# Minibinder variants against a Lactococcus CHAP domain-containing protein

The target was a CHAP domain-containing protein from Lactococcus.

Target sequence: MISQLANQWYAYFNGSGSSGGDIKLLNDVLGKKVGTGQCYALSDYYVNSISGFHLQGLCAFNIGSDNFSAFTSHGWKVIMKPKSSDLVAGAVVNWEFGAVAGLVSKNPYGHTGVIGSVKGNNFTTYEQNVGGVQIVQKMNRTWDSSITSIAIPPQGDKK

Starting binder sequence: QNIMIKMVDLNKYPQTPEVVKLQIKGALRSVRRFKRTGIDPEIYRFYVKQYRALRKFYRRKFGPLN

The two are predicted to dock like this:
């Protein structure tokens, strides 16, 4: 018999979720290495867990454009070059090459994470590989024009 | 980065002229960045291939690209 926790994860992963921005999913991996430990791996894990598809492309700053049709076909909303007021909890957020403070090595691919909460121009995120640290961490961020896109998960039945 | 590498599958999801143009713009942006910097020739070649495929698809499906 699968344990209660494992059974929950099995059922969750096998359903194409429309649960809208599942922060519990992110909290469950906080402090752990997801996939390769790269930033892209965390966002891919999140998207796959909610909607059952994997991100395409190679560069985090292109996630919105590379995956626009995949996102919208699964009920997500993609906003290119979002304003501060567009930021919402649960959205995948993507940044330009070299935009995110705290990266210790050059990263020509941009950066990505998931928004945890929003207050004015400030927001928190779940991110991986910040400063080369390959575990999921919460970060404090401020909106700026280096954000290339956000992808807002489907807002179906919230639980 | 150990991300699974996939070109955009133009037949998997519905494509509109506006969405294909957006994908073209994103691919071209990567082409320009990696051409100028020379940092990652394989990523450059990947996005050149994607850019060309997207433009070919657009012209076949929707007509001339502006």
């Amino acid at each position: 018999m699968i344990s209660q926790l494992a059974n929950q994860w099995y059922a969750y992963f096998n359903g194409s979720g429309s649960s809208g921005g599942d922060i519990k999913l992110l909290n469950d991996v906080l402090g752990k290495k997801v996939g390769t430990g790269q930033c892209y791996a965390l966002s891919d894990y999140y998207v796959n867990s909610i909607s059952g598809f994997h991100l395409q492309g190679l560069c985090a700053f292109n996630i919105g454009s590379d995956n626009f049709s995949a996102f919208t076909s699964h009920g997500w909303k993609v906003i290119m070059k979002p304003k501060s007021s567009d930021l919402v909890a649960g959205a995948v957020v993507n940044w330009e090459f070299g935009a995110v403070a705290g990266l210790v090595s050059k990263n020509p691919y941009g950066h990505t994470g998931v928004i945890g909460s929003v207050k004015g121009n400030n927001f928190t995120t779940y991110e991986q590989n910040v400063g080369g640290v390959q575990i999921v961490q919460k970060m404090n961020r401020t909106w700026d024009s280096s954000i290339t896109s956000i992808a807002i998960p489907p807002q179906g039945d919230k639980k | 980065q150990n991300i699974m590498i996939k070109m955009v599958d133009l037949n998997k999801y519905p494509q509109t002229p506006e969405v294909v143009k957006l994908q073209i713009k994103g691919a071209l942006r990567s082409v320009r960045r990696f051409k100028r910097t020379g940092i990652d020739p394989e990523i450059y070649r990947f996005y050149v291939k994607q850019y060309r495929a997207l433009r070919k698809f657009y012209r076949r499906k929707f007509g001339p690209l502006n």

All structures and outcomes below were computationally predicted, and none was tested experimentally.

## N to D at position 2, Q to Y at position 50

In the starting binder, the first template, N2 had no stable target contact, and Q50 hydrogen-bonded to target D66. The mutations left predicted binding essentially unchanged, so the template was kept. D2 formed a backbone hydrogen bond to target Q38 and packed against Y109, while binder Y50 only grazed D66. Gains and losses may have cancelled.

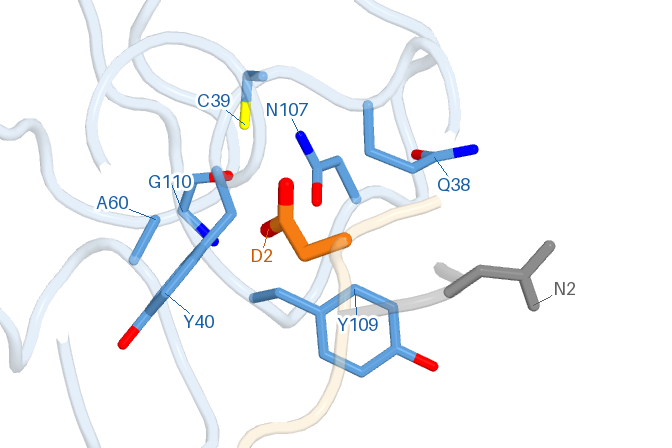
N to D at position 2 near target Q38 and Y109, with the old binder overlaid on the new pose (old side chain gray, new orange, target blue). These views use one predicted model apiece and draw its polar contacts as dashes; a bond that most other predictions lack is treated as absent in the text.

## L to F at position 22, Y to H at position 47

L22 rested against target S65, F68 and M80. Y47 packed against target L58 and C59 and hydrogen-bonded to their backbone and to D66. This variant was predicted to impair binding and was dropped. It could not be placed reliably, possibly because histidine lacked tyrosine's reach or phenylalanine was too bulky.

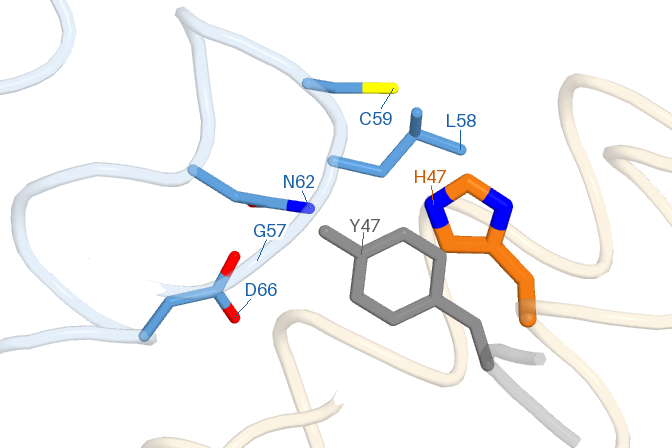
Y to H at position 47, with target L58, C59 and D66.

## Y to D at position 13, P to L at position 14

Y13 lay against target S69, A70, S73 and H74, while P14 brushed S69 and S73. The mutations were predicted to destabilize the complex and were discarded. No dependable pose emerged. Losing either the aromatic surface or proline's rigidity could have unsettled this loop.

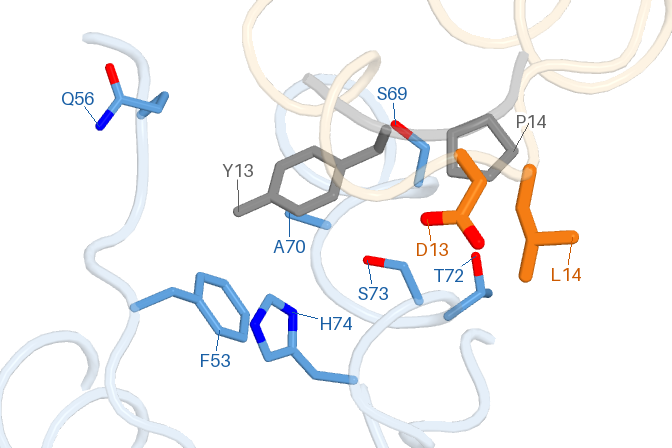
Y to D at position 13 and P to L at position 14, with target S69, S73 and H74.

## I to Y at position 3, R to W at position 33

I3 touched target Y40. R33 packed against target F61 and F97 and formed a salt bridge with E96. Predicted binding held steady, as did the template. Y3 met target D44 instead, and W33 contacted target F97 and P108, hydrogen-bonding to the latter's backbone. These contacts may have offset the lost salt bridge.

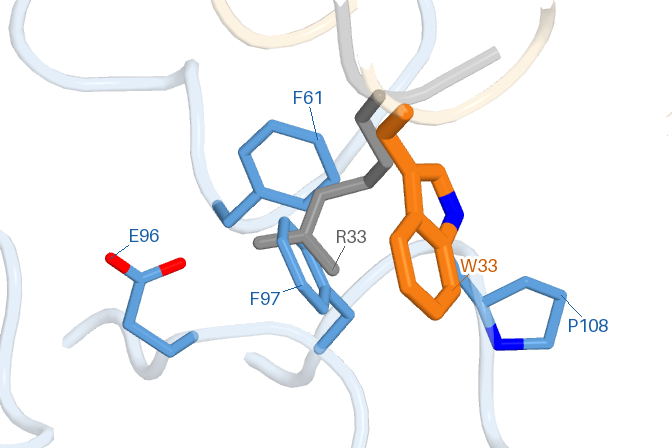
R to W at position 33, with target E96, F97 and P108.

## Q to S at position 15, F to I at position 34

Q15 hydrogen-bonded to target S69, and F34 covered target C59, P108 and Y109. The variant had little effect on predicted stability and was not adopted. S15 preserved the hydrogen bond and I34 retained only target P108, suggesting that smaller residues were tolerated at both positions.

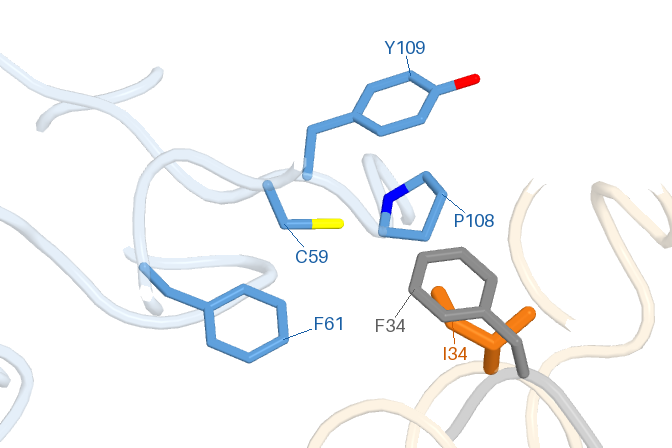
F to I at position 34, with target C59, P108 and Y109.

## I to Y at position 3, F to I at position 34

I3 contacted target Y40, and F34 contacted target C59, P108 and Y109. This combination was predicted to bind about as well as the template, which stayed. Both new side chains barely reached the target, but binder M4 took over packing against target Y40, perhaps compensating.

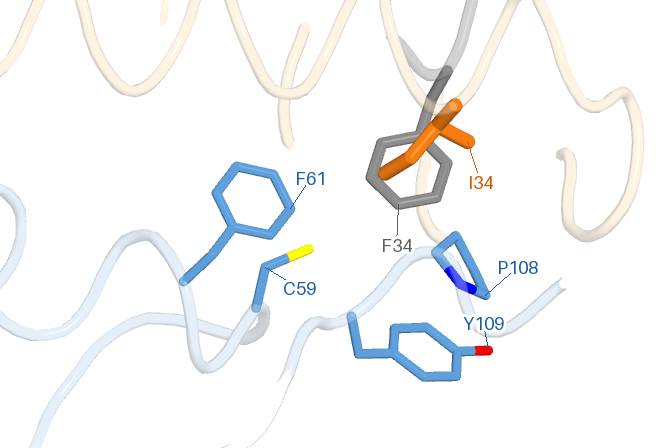
F to I at position 34, with target C59, F61 and P108.

## V to S at position 8, P to Y at position 14

V8 packed against target D66, and P14 lay at the edge of target S69 and S73. The pair was predicted to impair binding and was set aside. Its pose was uncertain. Both variants lacking P14 had now lost ground, hinting at a role in loop shape, although each carried a second mutation.

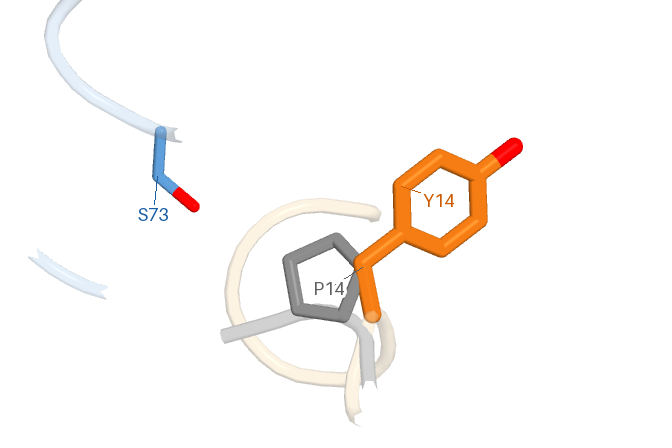
P to Y at position 14 near target S73, with the variant overlaid on the earlier pose.

## V to A at position 8, S to K at position 30

V8 touched target D66, and S30 hydrogen-bonded to target N62. The model predicted a destabilized complex, so neither mutation was kept. With no reliable pose, the cause remained open: alanine may have offered too little packing, or lysine may have crowded the interface.

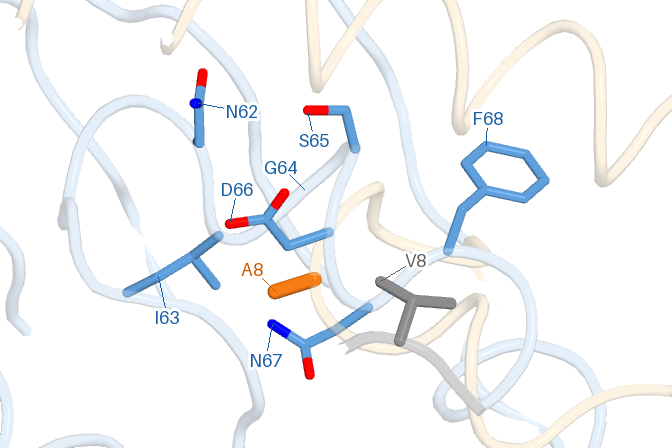
V to A at position 8 near target D66, with the variant overlaid on the earlier pose.

## V to I at position 8, Q to N at position 50

V8 packed against target D66, to which binder Q50 hydrogen-bonded. No appreciable change in binding was predicted, and the template remained. I8 preserved the packing, whereas the shorter N50 lost steady contact, implying that this hydrogen bond was dispensable here.

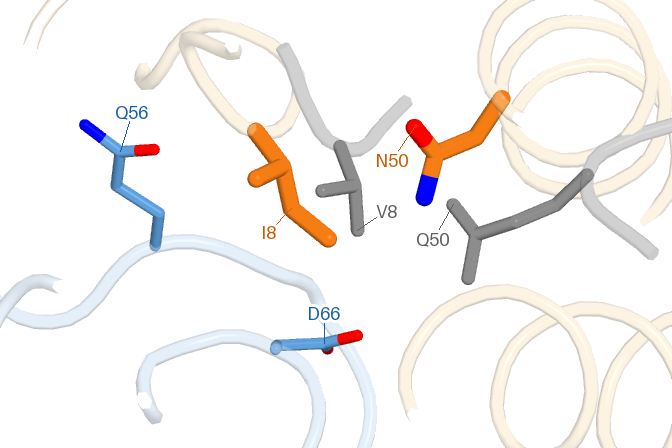
V to I at position 8 and Q to N at position 50, with target Q56 and D66.

## I to S at position 3, S to G at position 30

I3 leaned on target Y40, and S30 hydrogen-bonded to target N62. The variant was predicted to improve binding greatly and became the template. S3 made no stable contact, and G30 only skimmed target F61. Binder R33 exchanged target F61 and E96 for P108, which binder I39 no longer touched. The contacts did not explain the gain. Glycine may have let the first helix settle better, but neither mutation was tested alone.

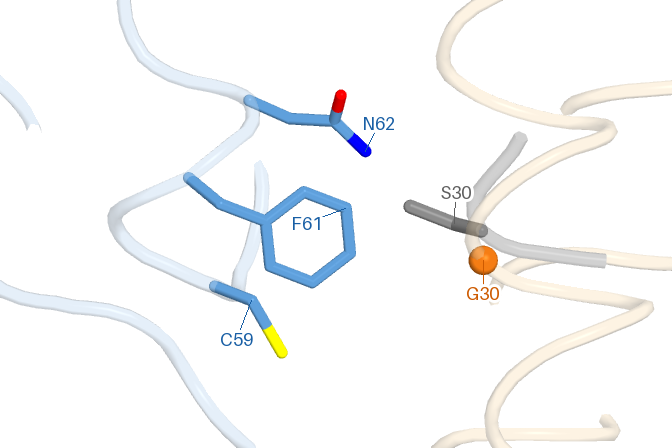
S to G at position 30, with target C59, F61 and N62.

## N to L at position 2, F to Y at position 34

N2 now grazed target L58, and F34 packed against target C59 and Y109. Binding was predicted to be impaired, and the variant was dropped. L2 remained peripheral. Y34 left target Y109 for F61 and P108, keeping C59 and hydrogen-bonding to the P108 backbone. Binder R33 lost target P108 but regained its E96 salt bridge. The added hydroxyl may have forced a less favorable fit.

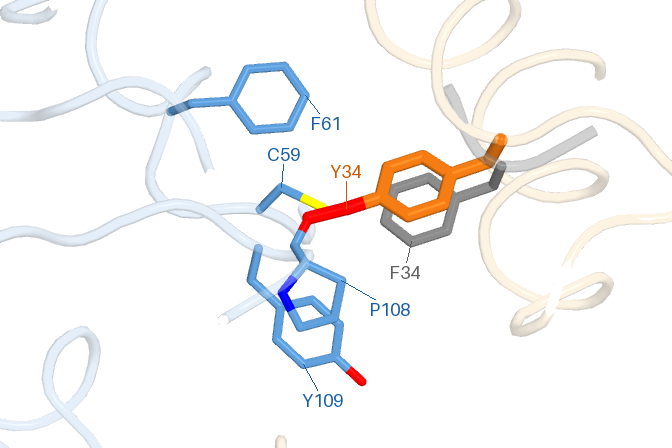
F to Y at position 34, with target F61, P108 and Y109.

## N to D at position 2, R to Y at position 33

N2 lightly touched target L58, and R33 lay against target F97 and P108. These mutations were predicted to stabilize the complex and entered the template. D2 brushed target Q38, while Y33 kept both of arginine's partners. Binder K6 and I39 gained packing, and binder I43 and Y47 lost contacts. A ring plausibly suited this nonpolar patch, although tryptophan had brought no gain in an earlier pairing and D2 may have contributed.

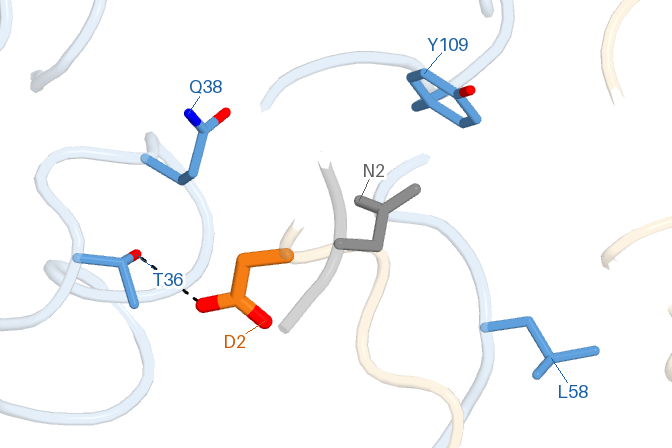
N to D at position 2, with target Q38, L58 and Y109.

## K to F at position 12, I to E at position 39

K12 barely reached target Q56, and I39 packed against target P108. The variant was predicted to impair binding severely and was discarded. F12 found no steady partner. E39 kept target P108 and added a salt bridge with K106, while binder I43 gained packing and Q50 lost its hydrogen bond. An exposed phenylalanine, or a charge against nonpolar P108, may have outweighed the gains.

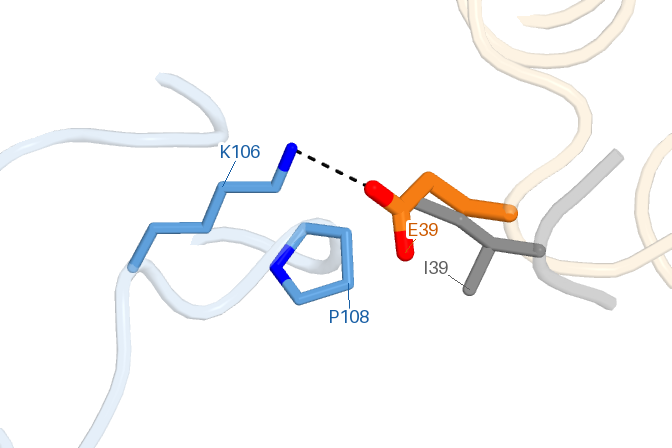
I to E at position 39, with target K106 and P108.

## D to Y at position 2, Q to Y at position 23

D2 skimmed target Q38, and Q23 hydrogen-bonded to the backbone of target S65. A strongly destabilized complex was predicted, so the template stood. Y2 stayed marginal, while Y23 packed against target S65 and D66 and hydrogen-bonded to S69. Binder F34 lost target P108, and binder Q50 lost its bond to target D66, suggesting that the added bulk shifted the helices.

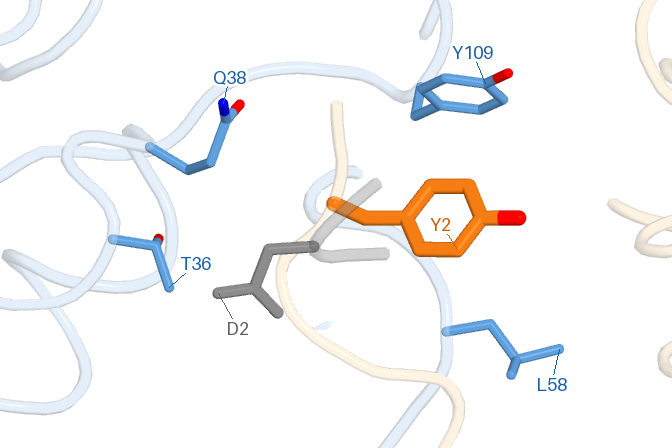
D to Y at position 2, with target Q38, L58 and Y109.

## R to K at position 29, Q to Y at position 50

R29 packed against target F61 and formed a salt bridge with E96, while Q50 hydrogen-bonded to target D66. The pair was predicted to improve binding and was carried forward. K29 kept both contacts and added target F97. Y50 hydrogen-bonded to target D66 and packed against it and L58, although binder F34 lost target P108. Each mutation thus added packing while preserving a polar interaction, a plausible source of the gain. Y50 had only grazed D66 in the first variant, so its fit apparently depended on context.

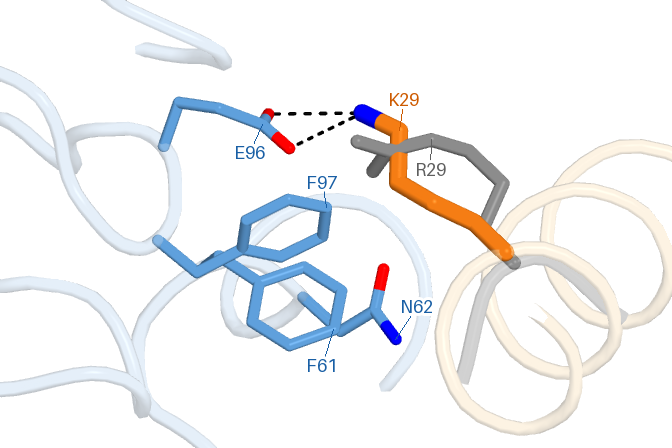
R to K at position 29, with target F61, E96 and F97.

## Q to M at position 1, L to M at position 22

Q1 formed a backbone hydrogen bond with target Q38, and L22 packed against target F68. The mutations were predicted to destabilize the complex and were not retained. M1 kept the bond and added target Y109, while M22 touched target S65, F68 and M80. These extra contacts did not account for the decline, though methionine's flexibility may have carried a cost.

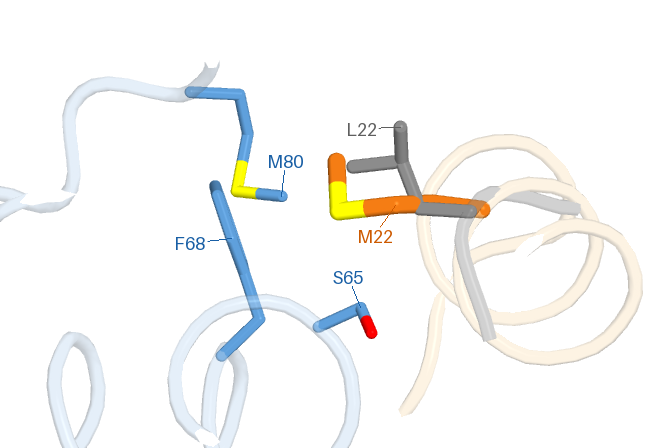
L to M at position 22, with target S65, F68 and M80.

## The best design and what the predictions favored

The best design carried D2, S3, K29, G30, Y33 and Y50, and was predicted to bind far better than the starting binder, with a confidently modelled interface.

Final binder sequence: QDSMIKMVDLNKYPQTPEVVKLQIKGALKGVRYFKRTGIDPEIYRFYVKYYRALRKFYRRKFGPLN

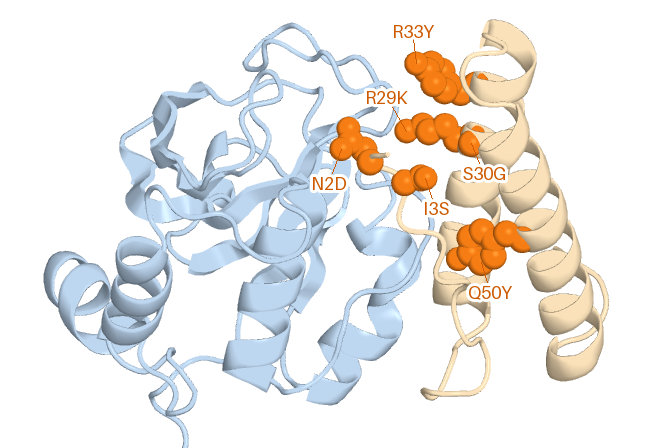
The final complex, with the target pale blue, the binder pale orange and the side chains that differ from the start as orange spheres.

Because mutations came in pairs, preferences at single positions remained inferences. In the binder's opening loop, the predictions favored backbone hydrogen bonds to target Q56, G57 and L58, a branched nonpolar residue at position 8, and Y13 followed by P14 beside target S69 and S73. D2 hydrogen-bonded to target N107 and N129 in the final model.

Along the first helix, they favored leucine at position 22 against target F68, lysine at 29 pairing with target E96, glycine at 30, and tyrosine at 33 over target F97 and P108. Nonpolar F34 and I39 covered target C59, P108 and Y109. On the second helix, Y47 and Y50 combined packing against target L58 with hydrogen bonds to target N62 and D66, respectively.

The predictions disfavored variants that shrank position 8, replaced Y13, P14, L22 or Y47, put charge at 30 or 39, or introduced aromatic rings at 12 or 23 or a hydroxyl at 34. Extra contacts alone did not reliably improve predicted binding.